# Side-chain changes in a minibinder against a Photobacterium ProQ/FINO family protein

The target was a ProQ/FINO family protein from Photobacterium, possibly a single domain of it.

Target sequence: MIELEQKSKPLTLNRNNAHKSTGIKPSRSKKLYKPTPVKKHKKLTKAELLARNEKQQRQDNIEKAQVWLCKTFPKVFNKTRLVPLEIGIHKKIAAVHKDQGGSDALGFGWQPLKRALRKWTSRPAYIRLLTEESLFRRSEVGGIAGEVTEEQAAIAKKAVNKLRAKRKKTNNKK

Starting binder, 81 residues: DLAEELKIRFLLMYNYFQSDSPEELYEDMSEVMEEFVEEAEDEGKELSEEDMEELRSVFEMMFYILMMAMMKRKKKKASKQ

Modelled complex:
């Protein structure tokens, strides 16, 4: 059985060469994507309850993937001792997921796992870690697998600055 | 403000995954965009059509920028041989 993820829906991005089938959503008829009224919590329709249950299932699968990451790769997915991850480590992690029987055996697929990885690398503590160039990056088994480059550290510094500015705005509101 | 937050999310994704092809980059960015919108709605934000058009514009701009960066990285790698 093939466990490979289906092709993602592409977005419309090319302003000159974009006659290809791409796009997140139809761009001009989205009156149907109307924001929920600003009113307080009301009884949900059957369709809204179904959508919420499906969303909860996806979130549960992401949590399963997070637990699996920490259990399977304890040397690099340790919440109390963060290390910079190897560029492209997600491909090695995907191979291990497949070797362990994939979605059928583990109860979650590649999409929840990829999202768990993005959540890990988007944590403020992880981003702050990357602001130091020349730190060694670690493979899934904890070995040295590259370094944080100057360009990568600069990106992390920009992100830290934006996070600090956002936090100050929130505090000033209160 | 949402536009700047989305740009940072794309930069962080690129800094970690470093896609190997335009197709892979596009797919990863599409997933990040979907996640970003879902998180905003979870926070109770109401995204108008104007908000969504702005976010799509950010996606298109950032895809071009990151695709060019990826191609420049691959060209530099090839010229070392």
């Amino acid at each position: 059985m093939i466990e490979l993820e289906q092709k993602s829906k592409p977005l419309t991005l090319n302003r000159n060469n974009a006659h290809k089938s791409t796009g997140i959503k139809p761009s001009r008829s989205k009156k149907l994507y109307k924001p929920t009224p600003v009113k307080k919590h009301k009884k949900l329709t059957k369709a809204e309850l179904l959508a919420r249950n499906e969303k909860q299932q996806r979130q549960d699968n992401i949590e399963k993937a997070q637990v699996w990451l920490c259990k399977t790769f304890p040397k690099v997915f340790n919440k109390t001792r963060l290390v910079p991850l190897e560029i492209g480590i997600h491909k090695k992690i995907a191979a291990v997921h497949k070797d362990q029987g994939g979605s059928d055996a583990l109860g979650f697929g590649w999409q929840p796992l990829k999202r768990a990885l993005r959540k890990w690398t988007s944590r403020p503590a992880y981003i702050r870690l990357l602001t130091e160039e020349s730190l060694f990056r670690r493979s899934e088994v904890g070995g040295i697998a590259g370094e944080v480059t100057e360009e990568q550290a600069a990106i992390a510094k920009k992100a830290v600055n934006k996070l600090r500015a956002k936090r100050k705005k929130t505090n000033n509101k209160k | 403000d949402l536009a700047e937050e989305l740009k940072i999310r794309f930069l962080l994704m690129y800094n970690y995954f470093q896609s190997d092809s335009p197709e892979e980059l596009y797919e990863d960015m599409s997933e990040v965009m979907e996640e970003f919108v879902e998180e905003a709605e979870d926070e109770g934000k109401e995204l108008s059509e104007e908000d969504m058009e702005e976010l799509r514009s950010v996606f298109e701009m950032m895809f071009y920028i990151l695709m060019m960066a990826m191609m420049k990285r691959k060209k530099k790698k090839a010229s070392k041989q």

The site was mostly helical and rich in lysine and arginine, including target K55, K91, K114, R115, R118, K162 and K166. It also contained a loop at L85–G88 and nonpolar residues such as L117, I155 and A159. All structures and binding effects were computed, not measured. Each mutant was made from and compared with the best design so far, called the template.

## 1. E5→G and F63→H

Predicted binding with E5→G and F63→H was about equal to the template's. In helix 1, glycine gave up the salt bridge to target K166 and only grazed K162. Position 63, in helix 3, made no lasting contact either way. The pose shifted, and binder N15 lost its hydrogen bond to the target Q152 backbone, suggesting that neither bond was essential.

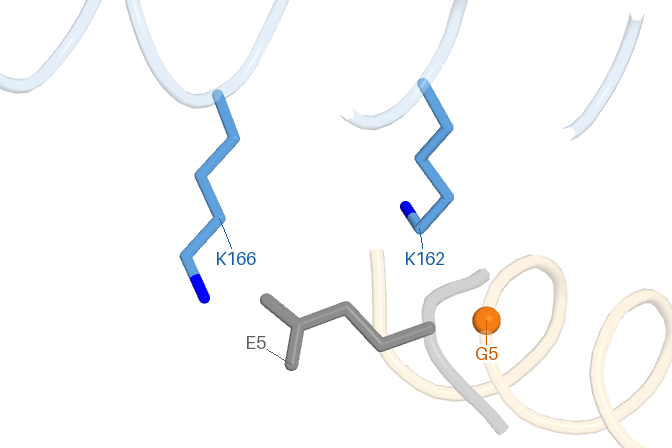
E5→G near target K162 and K166, with the old side chain gray, the new one orange and target residues blue. Throughout, dashed lines are the polar contacts of just the one model drawn; only those that persist from model to model count as bonds in the text.

## 2. S30→V

The modelled effect of S30→V on binding was neutral. The pose moved, but neither the hydroxyl nor its nonpolar replacement on helix 2 engaged the target consistently.

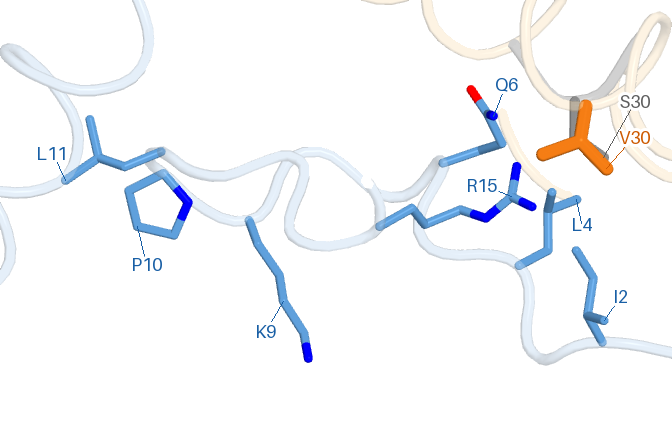
S30→V with nearby target residues, including L4, Q6, K9 and R15.

## 3. E35→V

Under E35→V, predicted affinity fell sharply. The helix 2 glutamate had lain against target R115 and formed salt bridges with R115 and R118. With valine, the binder could not be placed reliably, so no new contacts could be read. Removing the negative charge facing these arginines was the likely cause.

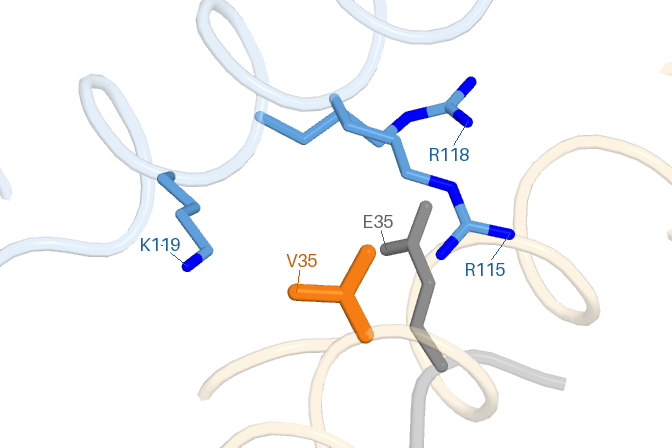
E35→V beside target R115, R118 and K119.

## 4. Y16→E

The computed verdict on Y16→E was improved binding. Tyrosine, at the end of helix 1, had rested on target T121. Glutamate instead packed against and hydrogen-bonded to target Y126, and formed a salt bridge with R137.

As the pose shifted, binder L12 left target A159, and binder N15 lost both its packing on I155 and its bond to the Q152 backbone. The new polar pairings apparently outweighed these losses. This mutant became the template.

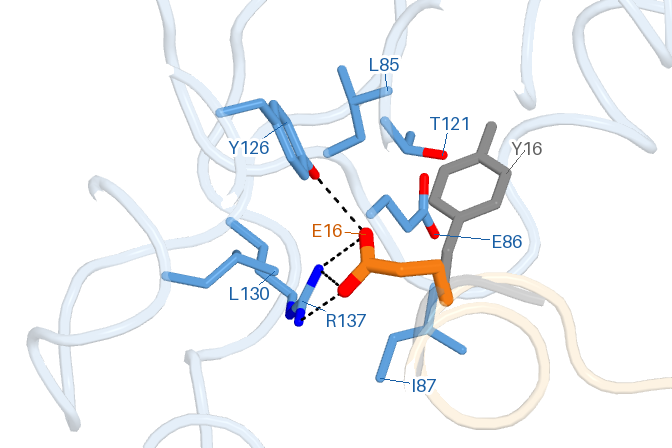
Y16→E among target residues including T121, Y126 and R137.

## 5. E39→D

With E39→D, binding was expected to match the template's. The change shortened a helix 2 side chain while keeping its charge. The pose shifted, but neither acid had a regular partner on the target.

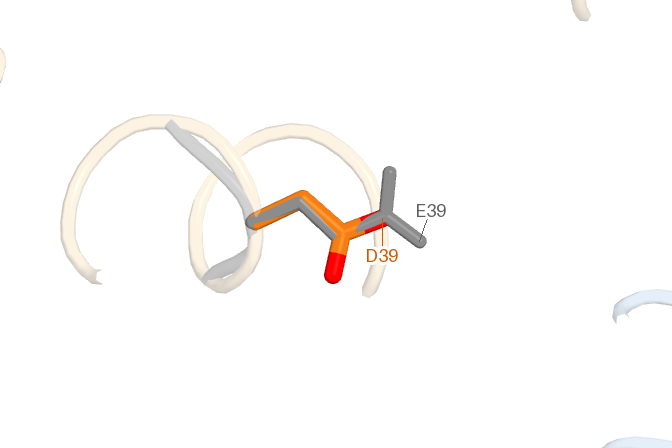
E39→D, with the old binder laid onto the new pose and no target residue close enough to draw.

## 6. E31→Q

E31→Q had a neutral effect on predicted binding. The helix 2 glutamate had hydrogen-bonded to target Q111 and paired with K114 and R118. Glutamine lost the salt bridges but kept the Q111 bond, and it both packed against and hydrogen-bonded to R118. A similarly sized polar amide thus seemed an adequate substitute here.

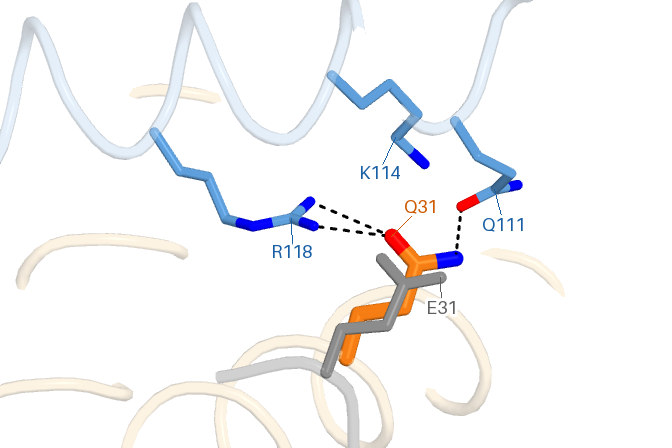
E31→Q facing target Q111, K114 and R118.

## 7. E43→R

Under E43→R, modelled affinity held steady. The helix 2 glutamate had only brushed target K166, and arginine found no stable contact in the shifted pose. Charge reversal probably cost little because there was little interaction to lose.

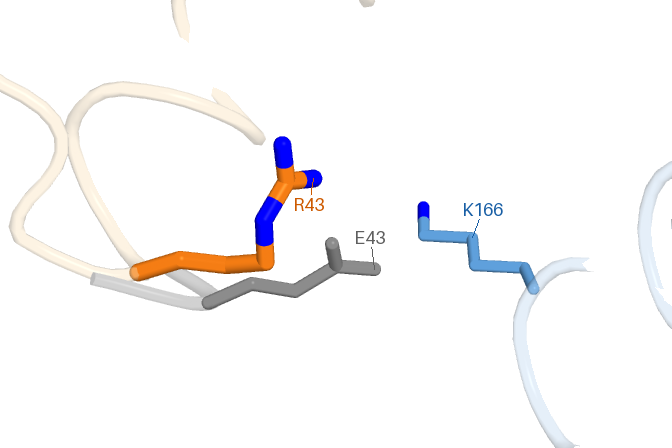
E43→R near target K166.

## 8. E4→K

The predicted verdict on E4→K was unchanged binding. In the template, this helix 1 glutamate packed against target K162, whereas lysine scarcely reached it. Like charges may have kept the lysines apart, but the contact appeared dispensable.

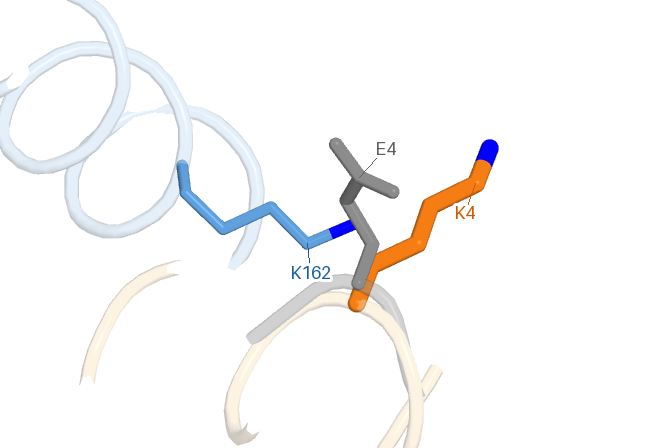
E4→K beside target K162.

## 9. L11→M and E24→K

Computed binding with L11→M and E24→K was on a par with the template's. Methionine in helix 1 preserved leucine's hydrophobic packing on target I155. In helix 2, E24 had been in marginal contact with target H90, and lysine had no steady partner. The pose shifted and binder L12 regained target A159, without evident net benefit.

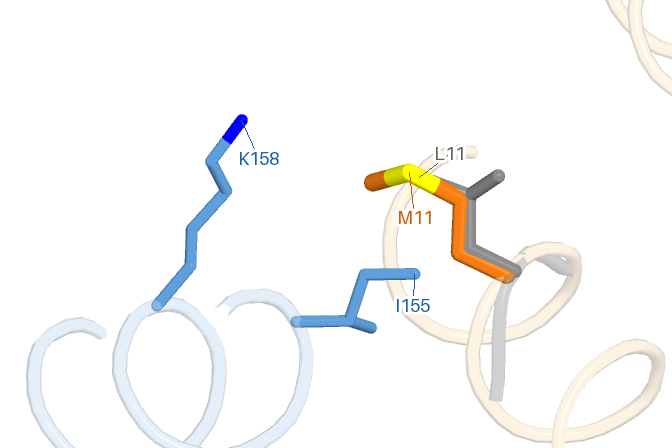
L11→M near target I155 and K158.

## 10. E5→D and Q18→P

The joint effect of E5→D and Q18→P on predicted binding was an improvement. The shorter acid moved its salt bridge from target K166 to K162. Proline, in the loop after helix 1, packed on target I87 as glutamine had. In the shifted pose, binder E16 gained packing on target T121, and binder V32 on R118.

Proline restricts the backbone and may have steadied the loop, but neither change was tested alone, so the credit could not be assigned. Both were carried into the new template.

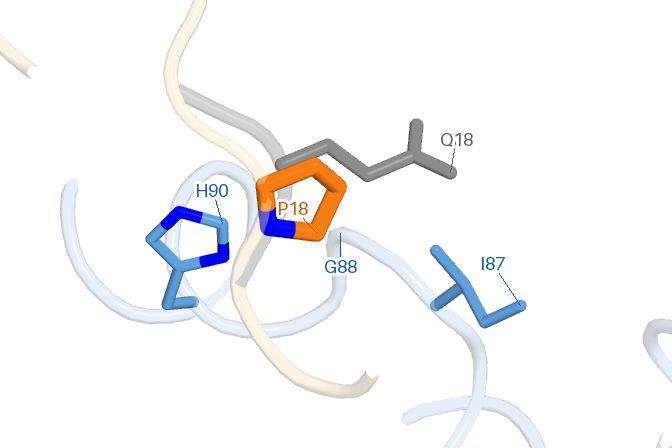
Q18→P near target I87, G88 and H90, with the old binder laid onto the new pose.

## 11. V32→D

Under V32→D, predicted affinity went down. Valine in helix 2 had packed against target R118, and aspartate formed a salt bridge with it instead. However, the pose shifted: binder E35 lost its own bridge to R118 and its packing on R115, and binder E16 left T121. The added acid may have competed with E35 for the arginine, disturbing more than it contributed.

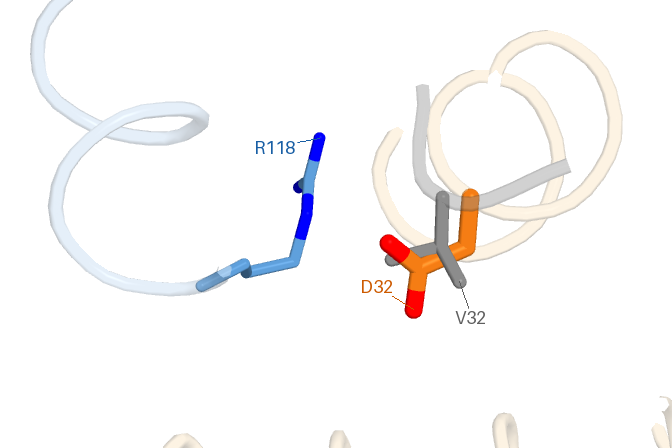
V32→D against target R118.

## 12. E35→D and A69→K

For E35→D with A69→K, the modelled verdict was steady binding. Aspartate kept the packing and salt bridge with target R115 but no longer reached R118. Other helix 2 residues appeared to compensate: D28 paired with target R118, E34 paired with R115, and E31 packed on R115. In helix 3, where alanine had made no lasting contact, K69 formed a salt bridge with target E151.

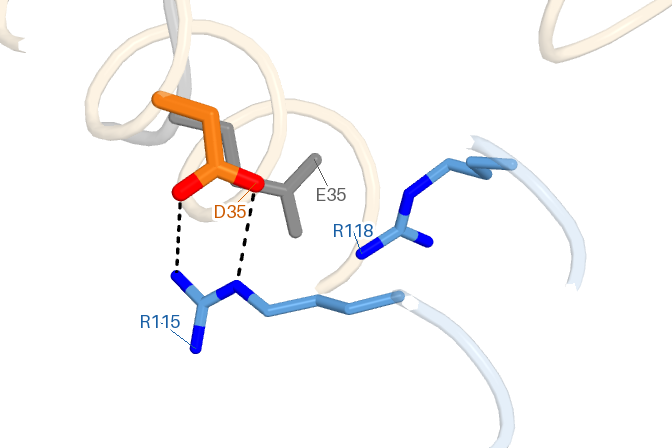
E35→D facing target R115 and R118.

## 13. L11→M and E41→I

Predicted binding with L11→M and E41→I was roughly that of the template. Methionine again took over the packing on target I155, while position 41 in helix 2 had no regular contact as either residue. Binder E16 picked up packing on target L130, with no apparent gain.

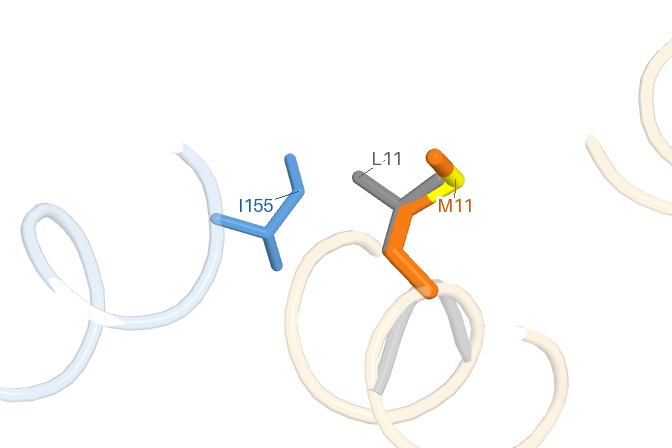
L11→M against target I155.

## 14. L47→I

The computed effect of L47→I on binding was neutral. This residue lay in the loop between helices 2 and 3, and neither isomer made a sustained contact with the target.

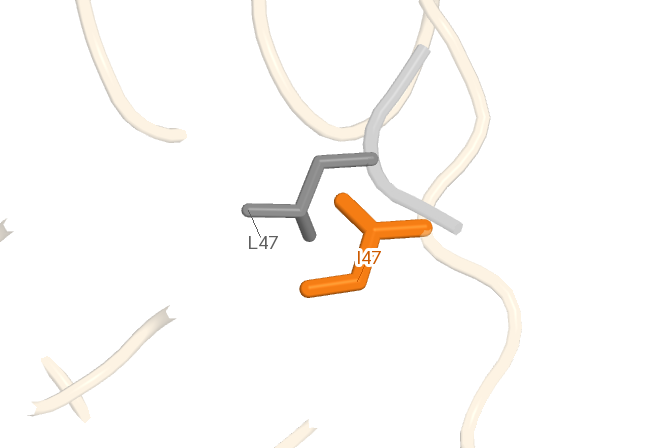
L47→I, with no target residue close enough to draw.

## 15. L11→M and L47→I

Under L11→M and L47→I together, expected affinity stayed level. Position 11 still packed on target I155, and position 47 remained outside the interface. As L47→I alone had been neutral, methionine and leucine appeared interchangeable at position 11.

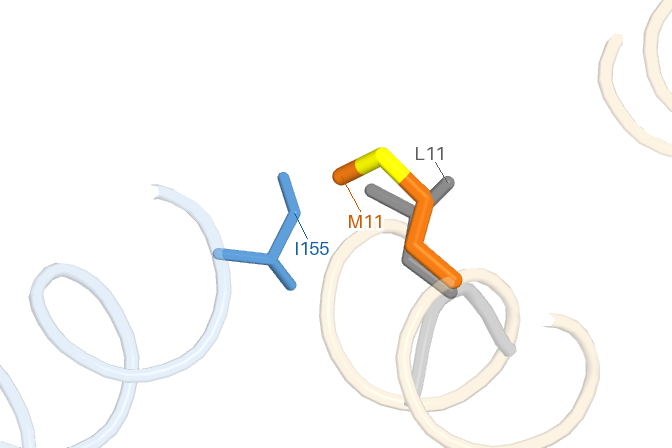
L11→M beside target I155.

## 16. E35→D

The predicted verdict on E35→D alone was no change in binding. As in mutant 12, aspartate held target R115 and released R118, while binder D28, E31 and E34 made the same new contacts. That rearrangement therefore did not need A69→K, whose salt bridge had added no clear benefit. The contrast with valine suggested that charge mattered more than length at position 35.

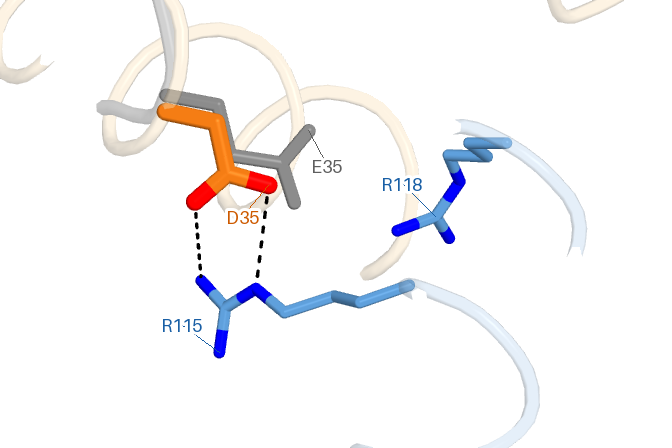
E35→D near target R115 and R118.

## 17. L11→M and R56→M

With L11→M and R56→M, modelled binding was close to the template's. Packing on target I155 was again preserved. Position 56 in helix 3 had no consistent target contact before or after, which may explain why removing its charge was tolerated.

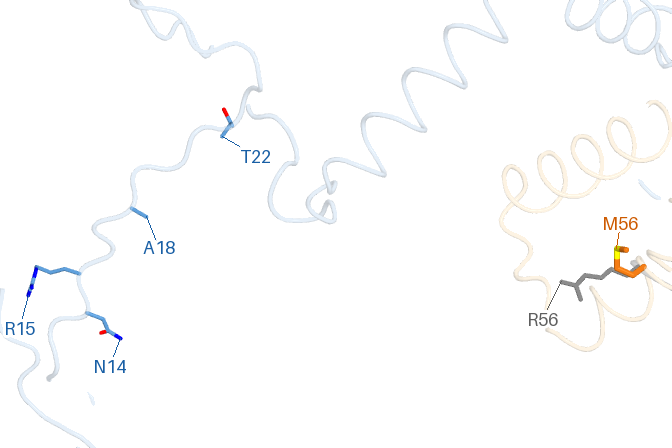
R56→M with target N14, R15, A18 and T22.

## 18. E16→R and E39→M

The combined effect of E16→R and E39→M on predicted binding was a reduction. Arginine lost glutamate's salt bridge to target R137 and its packing and hydrogen bond with Y126. It still packed on target T121, hydrogen-bonded to that residue's side chain and backbone, and made a backbone-to-backbone bond with G88. Elsewhere, binder L11 left target I155, and binder E27 lost its hydrogen bond to Q111.

Position 39 stayed out of steady contact. A positive charge near target R137 was therefore the more plausible cause, although neither change was isolated.

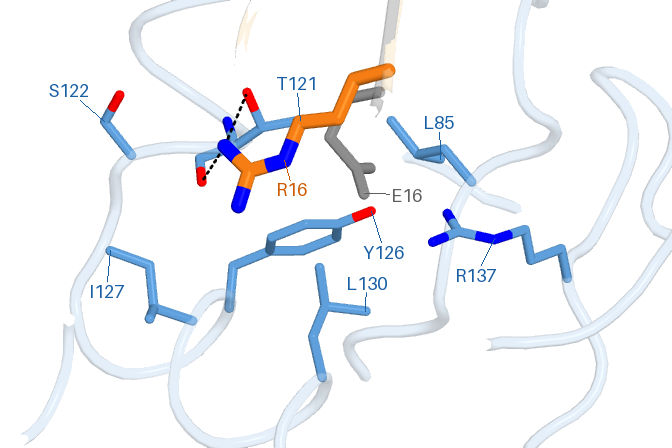
E16→R among target residues including T121, Y126 and R137.

## The best design and what the target favored

The best design was mutant 10, carrying E5→D, Y16→E and Q18→P. Its predicted binding was far better than the starting binder's, and its interface was modelled with confidence.

Final sequence: DLAEDLKIRFLLMYNEFPSDSPEELYEDMSEVMEEFVEEAEDEGKELSEEDMEELRSVFEMMFYILMMAMMKRKKKKASKQ

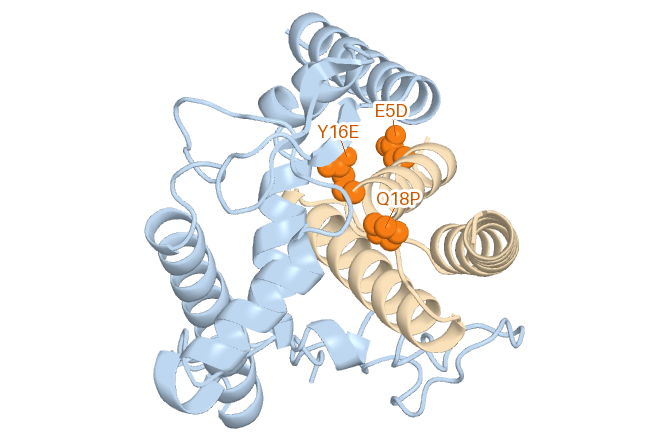
The final complex, with the target pale blue, the binder pale orange and side chains that differ from the start as orange spheres.

The predictions favored an acidic face on binder helix 2 against the target's basic surface. Position 35 needed glutamate or aspartate facing target R115, while position 31 accepted glutamate or glutamine. Binder E27 and D28 paired with target K114, E38 and D42 with K55, and D20 and E24 with K91, although these pairs were not shown to be essential.

Among the residues tried at binder position 16, glutamate was favored, reaching target Y126 and R137. Nonpolar residues supplied packing around it: binder I8 on target K158, A159 and K162; L11 and L12 on I155; and F17 on H90, L117, R118 and T121. Methionine served equally well at 11, and P18 on target I87 was favored in combination with D5.

The predictions argued against valine at 35, aspartate in place of V32 and, less certainly, arginine at 16. Changes at positions without steady target contact brought no clear gain, and an added salt bridge was no guarantee of better predicted binding.